# Designing a minibinder against Gin

Our target is the inhibitor of sigma-G, Gin, from Eubacteriales.

Target sequence: MTANYDSCIKCGKALVSDEISLNRKLINRNAVTFLCIDCLAEYFKVDKNVIVDRIRFYRENGCSLFK

Starting binder: SAIRNLFVQFYLDATALDDFTIQDFLEVPGDDALLDLVLRMLERFRAAARRSRKRDPEAIRRATRIIELVRSGSPAARRELVRAIRELRQ

Predicted starting complex, target first:
Amino acid sequence: MTANYDSCIKCGKALVSDEISLNRKLINRNAVTFLCIDCLAEYFKVDKNVIVDRIRFYRENGCSLFK
Amino acid sequence: SAIRNLFVQFYLDATALDDFTIQDFLEVPGDDALLDLVLRMLERFRAAARRSRKRDPEAIRRATRIIELVRSGSPAARRELVRAIRELRQ
């Protein structure tokens, strides 16, 4: 699997750091390819707001991936 | 599927703990081992819920439902849960 920190492996959208952290928190701790927030929401079949609220929750609870 | 949605909502509620990712579930080669991993995550969630006043009662109800499926469910219900988890590969 070729690493790609720049764009979503599914839709090609440019990634931000929270999206990298989300993939490592939720999908694979050692991920080197990533889904953007929109594609994560599709993957889990939840509203995007659910995923966004998880970022806030992880920060508030001290998850080091989100500092 | 209703079981898939139940597991996903529980998983997103419980992931404050650093021990599991979806890939961890997908790498488990046997149904019994996968169900044991799910139960371990549920036990950690229950322990964390005692320390938090912000837990949604619905999230606790979802976790309880999955615990029942793993511990007391029919073989068919357990296979359905395993199938629902493995569908996350796609």

Every structure and binding effect here is computed, and none is measured.

## Helix 1 and the start of helix 2

We begin with L12E, and the predicted verdict for binding is severe impairment. In the starting design, our incumbent, Leu12 of helix 1 rests against the target's Leu26, Phe44 and Val46. With glutamate, no reliable pose emerges, plausibly because burying a charge among those nonpolar side chains is costly.

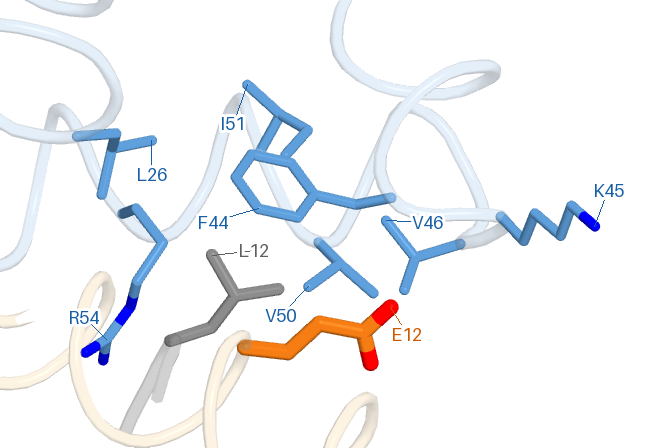
L12E overlaid on the incumbent's pose near target Leu26, Phe44 and Val46, with the old side chain gray, the new one orange and target residues blue. Only one of the repeated predictions is pictured each time, with dashes for its possible hydrogen bonds; the discussion ignores those that don't recur across predictions.

If we apply D18E and I22W, predicted binding drops sharply. The binder's loop position 18 only grazes Gin either way. In helix 2, Ile22 lies against target Ile27 and Phe44, whereas tryptophan trades Ile27 for Tyr43. The large ring may fit poorly, though this step cannot separate the substitutions.

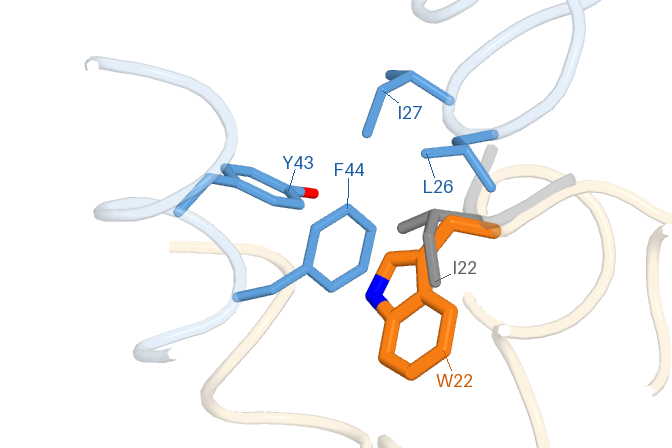
I22W beside target Leu26, Ile27, Tyr43 and Phe44.

According to the structural model, I22L alone decreases binding. Leucine keeps isoleucine's partners and even adds target Tyr43, but the neighbouring binder Thr21 loses its packing against target Leu26. Simply moving a side chain's branch point seems enough to disturb the local fit.

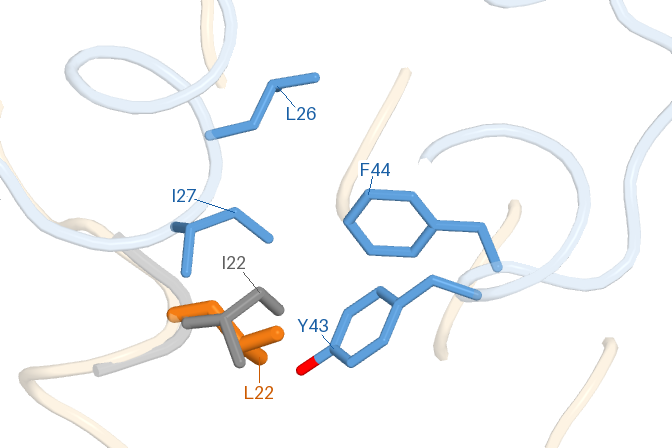
I22L among target Leu26, Ile27, Tyr43 and Phe44.

The variant with L12K and R55E is predicted to bind far worse. It cannot be placed on Gin with confidence. The binder's loop residue Arg55 has no lasting target contact to lose, so suspicion falls on lysine, which again brings a charge to Leu12's oily patch.

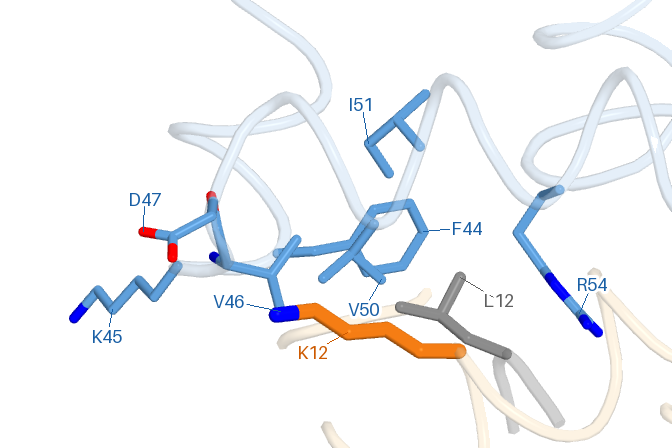
L12K superimposed on the incumbent's pose near target Phe44, Val46 and Arg54.

If I22L and L88R are introduced together, the computed verdict is heavy impairment. Leu88, in the binder's helix 5, has both packing and a backbone hydrogen bond with target Tyr43; arginine keeps only the packing. Binder Thr15 and Thr21 also stop packing against target Leu26. Since I22L alone costs less, arginine probably adds to the damage.

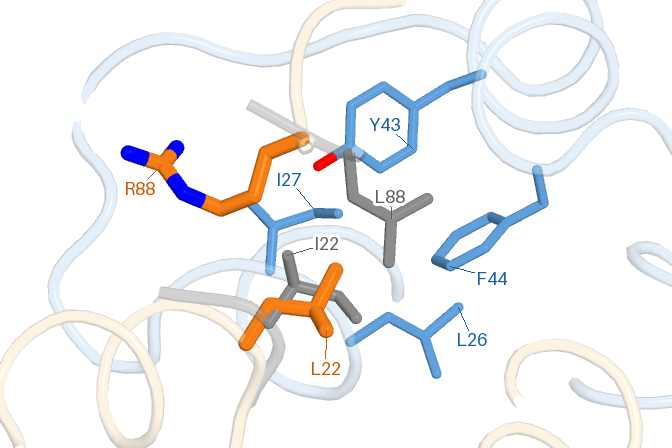
I22L and L88R with target Leu26, Ile27, Tyr43 and Phe44.

Apply I22Y and Q23Y, and expected binding falls steeply. In the incumbent, these helix 2 residues form backbone-to-backbone hydrogen bonds with target Leu26 and Ile27. Two rings might crowd that close pairing, but we have no trustworthy pose to inspect.

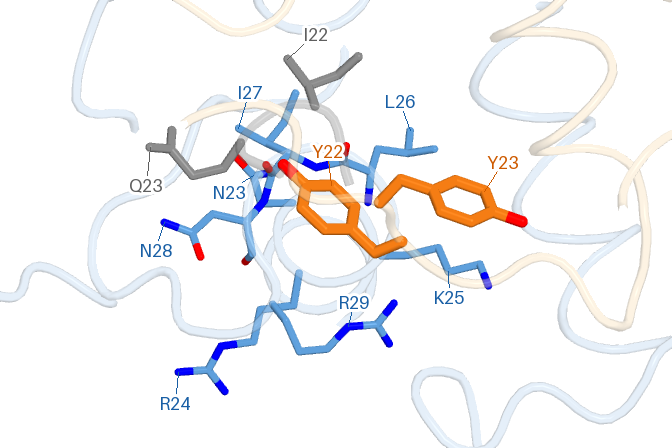
I22Y and Q23Y laid onto the incumbent's pose near target Leu26, Ile27 and Asn28.

## The connecting loop and the surrounding helices

In the model, L12Q with T21S greatly decreases binding. Glutamine makes the binder's position 12 polar. Serine removes a methyl group from its loop residue Thr21, which nestles along target Leu26 through Arg29. Either could matter, and the variant's placement is too uncertain to tell.

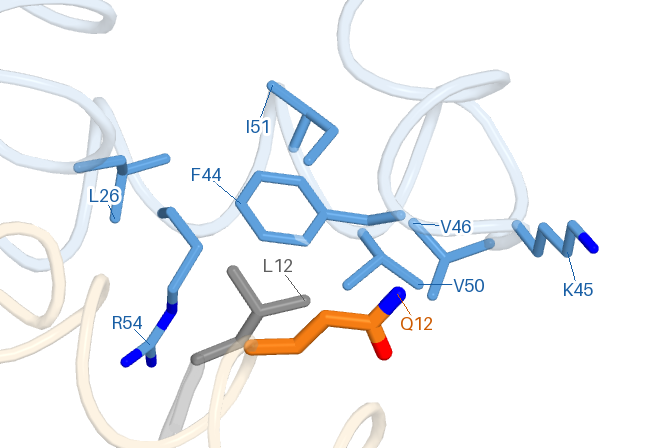
L12Q overlaid on the incumbent's pose beside target Leu26, Phe44 and Val46.

The variant carrying Q9K and D18P is expected to bind much worse. Binder Gln9, in helix 1, and Asp18 only brush the target, so their contacts don't explain why a dependable pose disappears. Proline may restrict the loop's shape, and both substitutions make the binder more positive near a surface rich in lysine and arginine.

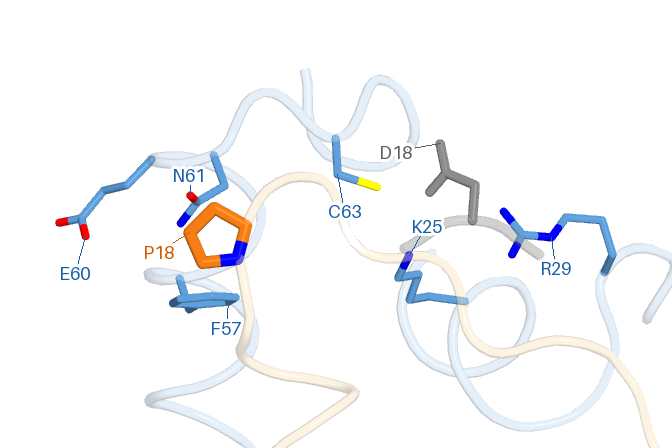
D18P superimposed on the incumbent's pose near target Lys25, Arg29 and Asn61.

Introduce V8S and L88M, and the predicted verdict is essentially no change. In helix 1, serine meets target Phe44 just as valine does. Methionine, nonpolar like leucine, preserves the contacts with target Tyr43 and also reaches Phe44. The pair appears tolerated, but we keep the incumbent.

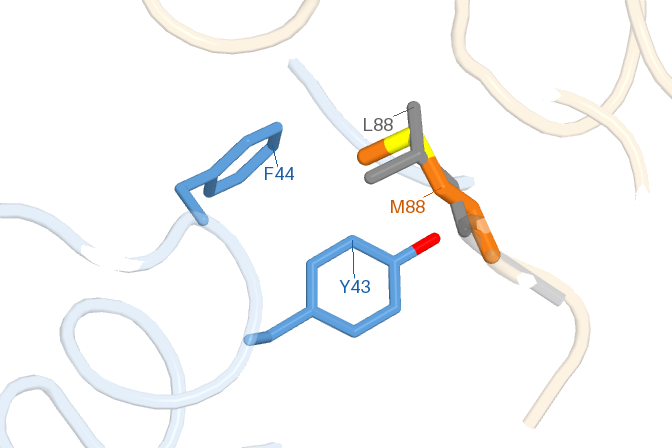
L88M next to target Tyr43 and Phe44.

With Q23H and L88E applied, computed binding goes far down. The incumbent's Gln23 leans on target Asn28, and its Leu88 on Tyr43, while the variant finds no convincing position. Glutamate seems a poor partner for an aromatic face, although histidine may share the blame.

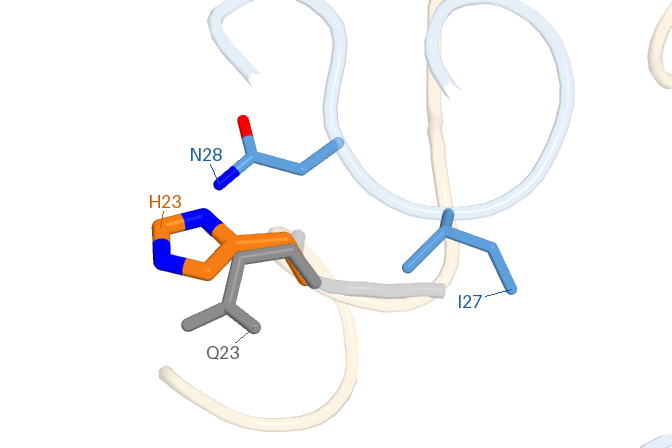
Q23H beside target Ile27 and Asn28.

The model says that D18W with T21W strongly decreases binding. Binder Thr21 hydrogen-bonds to the backbone of target Ile27, and tryptophan replaces its small, hydroxyl-bearing side chain with a broad ring system. With no reliable complex, crowding in the loop remains a guess.

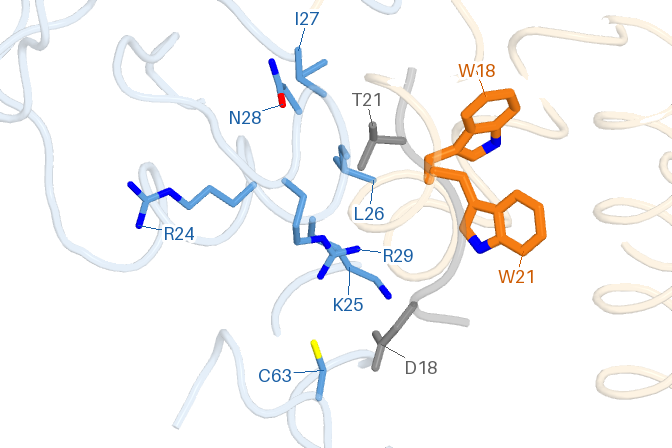
T21W and D18W laid onto the incumbent's pose near target Lys25, Ile27 and Arg29.

The I22A variant is predicted to bind far worse. Alanine retains the backbone hydrogen bond to target Leu26 but cannot reach Ile27 or Phe44, and binder Thr21 again slips off Leu26. We can infer that the backbone pairing needs support from a side chain that fills this space.

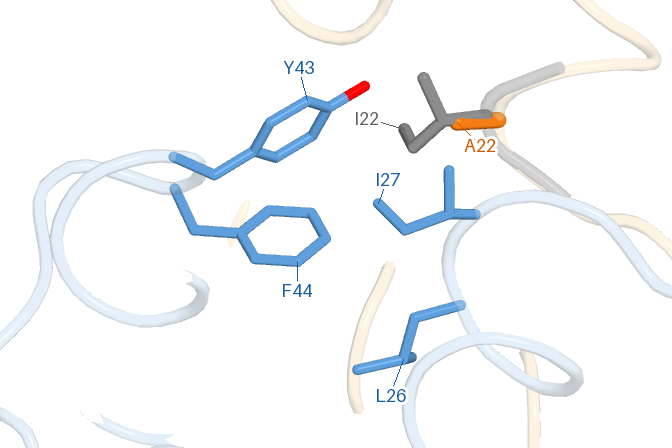
I22A with target Leu26, Ile27, Tyr43 and Phe44.

## The edges of the interface

If R4H and L17E are introduced, the predicted verdict is a large improvement. Both sit in helix 1. Histidine keeps arginine's packing against target Lys45 and its hydrogen bond to the Phe44 backbone, though not the one to Tyr43. Being mostly neutral, it may relieve repulsion from Lys45.

Binder position 17, meanwhile, goes from skimming target Lys25 to skimming Asn61, and its new negative charge may suit this basic surface. Binder Thr15 shifts its packing from target Leu26 to Lys25 and loses a hydrogen bond to Tyr58. We cannot credit either substitution alone, and both carry forward in the new incumbent.

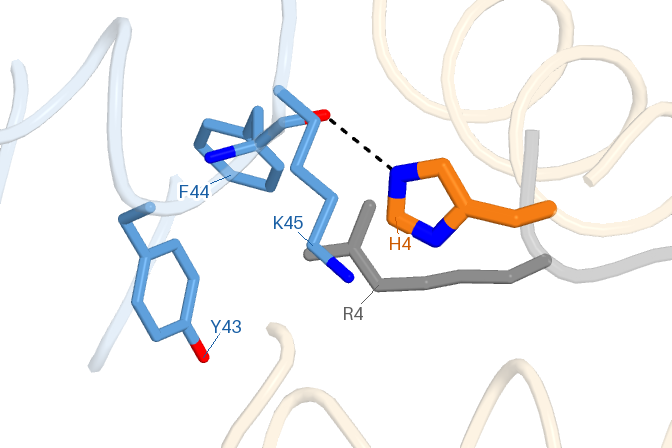
R4H beside target Tyr43, Phe44 and Lys45.

Apply F20I to that binder, and predicted binding goes up. In the loop, phenylalanine makes only glancing contact with target Lys25 and Arg29, and isoleucine only with Lys25. Elsewhere, binder Tyr11 stops packing against target Phe44. These contacts don't account for the gain, but F20I joins the incumbent.

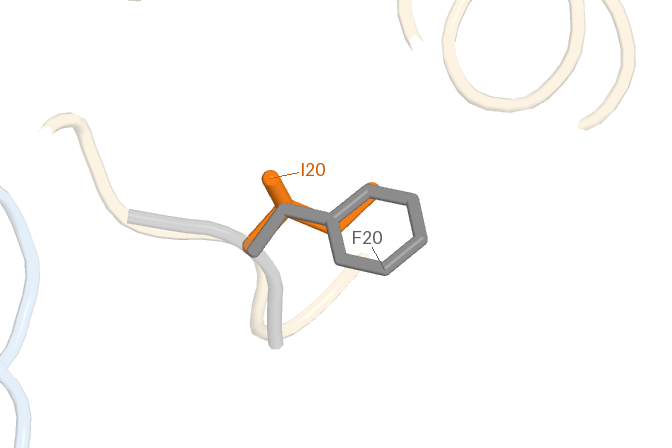
F20I, with no target residue near enough to draw.

According to the structural model, L88E on its own greatly decreases binding. Leucine's packing and backbone hydrogen bond with target Tyr43 both vanish, leaving glutamate in faint contact with Tyr43 and Lys45. That nearby positive charge apparently cannot make up for the lost nonpolar contact.

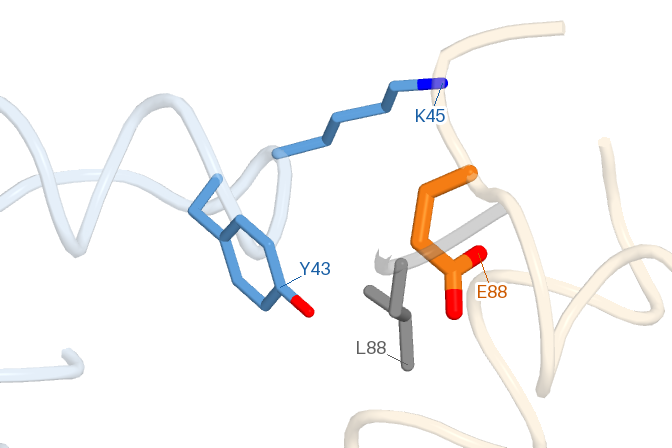
L88E near target Tyr43 and Lys45, with the old binder laid onto the new pose.

## Around the target's Leu26 and Ile27

The variant with L12M and I22V is predicted to bind worse. The incumbent's Leu12 now rests against target Leu26 and Arg54; methionine keeps both and adds Phe44. Valine retains all of isoleucine's partners, so the contacts offer no clear explanation. Methionine's flexibility or valine's smaller volume could be responsible.

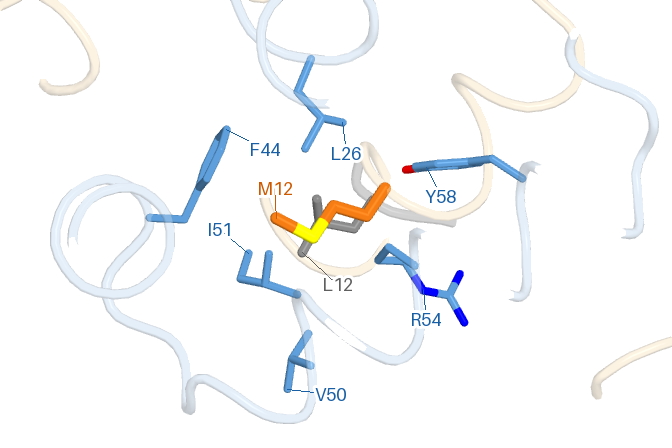
L12M among target Leu26, Phe44, Arg54 and Tyr58.

For T21F, the computed verdict is severe impairment. Phenylalanine has no hydroxyl, so the hydrogen bond to the target's Ile27 backbone is gone, along with packing against Leu26 and Asn28. The ring reaches target Lys25 and Arg29 instead. Binder Ala16, Asp18 and Asp19 lose their backbone hydrogen bonds with Gin too, suggesting that the bulk displaces the loop.

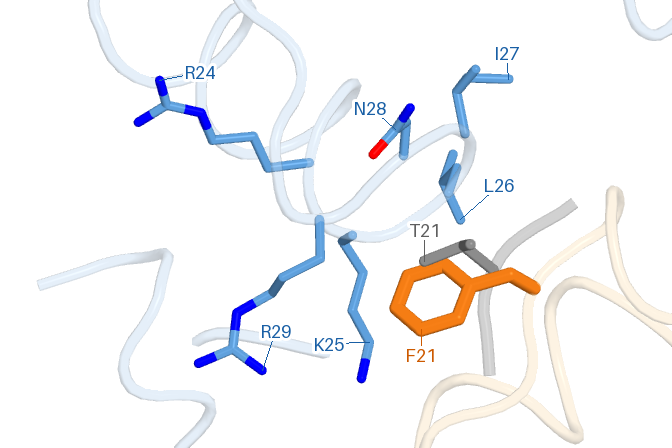
T21F alongside target Lys25, Leu26, Ile27, Asn28 and Arg29.

If we apply D19Q and T21W, expected binding plunges. The incumbent's loop has a backbone hydrogen bond between Asp19 and target Arg29, but this variant has no well-defined placement. After T21F, the ring at position 21 is the natural suspect, though we cannot clear glutamine.

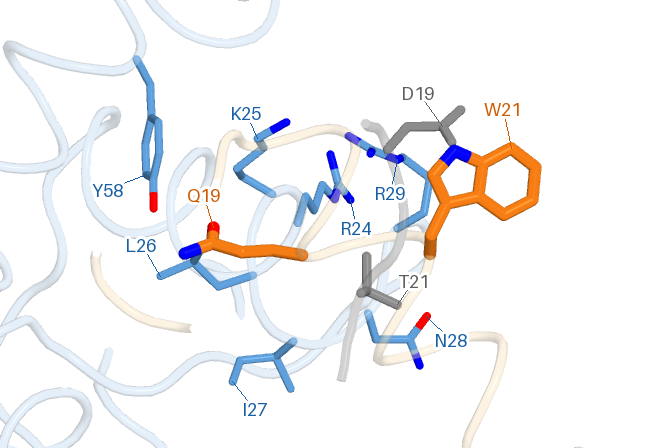
T21W and D19Q overlaid on the incumbent's pose near target Lys25, Ile27 and Arg29.

In the model, A16H with I22Y sharply decreases binding. In helix 1, histidine keeps alanine's packing against target Phe57, Tyr58 and Asn61. Tyrosine, however, abandons target Ile27 and Phe44 for Tyr43, and binder Asp18 and Asp19 lose their hydrogen bonds with Gin. This echoes I22W and suggests another poorly fitting ring, although histidine may contribute.

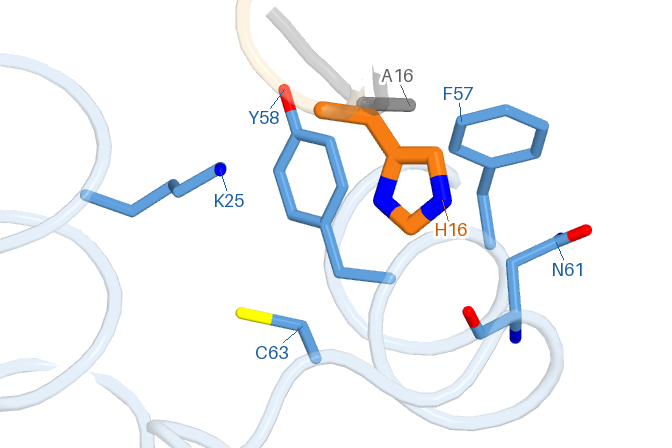
A16H beside target Phe57, Tyr58 and Asn61.

## The interface as a whole

Our best design carries R4H, L17E and F20I, and is predicted to bind far better than the start, with a confidently modelled interface.

Final binder: SAIHNLFVQFYLDATAEDDITIQDFLEVPGDDALLDLVLRMLERFRAAARRSRKRDPEAIRRATRIIELVRSGSPAARRELVRAIRELRQ

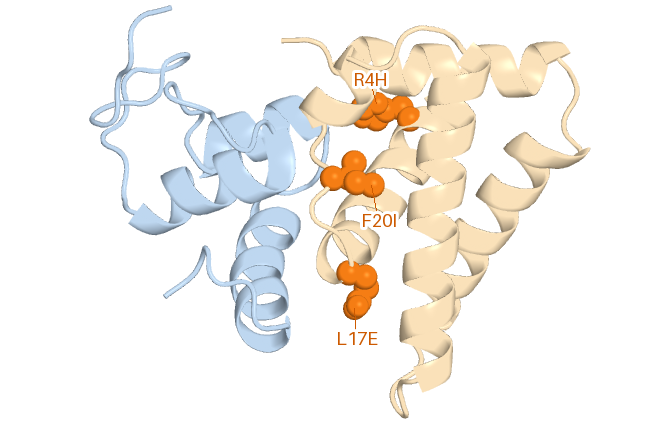
The whole final complex, with Gin pale blue, the binder pale orange and the R4H, L17E and F20I side chains as orange spheres.

So what does Gin want from a binder? The predictions favor closely fitted nonpolar side chains against its Leu26, Ile27, Tyr43 and Phe44. On the binder, that means leucine at 12, isoleucine at 22, and leucine or perhaps methionine at 88. They also favor a small hydrogen-bonding threonine at 21, beside the backbone pairing made by positions 22 and 23. At the edges, they prefer histidine at 4 together with glutamate at 17, and isoleucine over phenylalanine at 20.

The same predictions advise against charge at binder positions 12 and 88, against aromatic rings at 21 and 22, and against shrinking or reshaping the isoleucine at 22.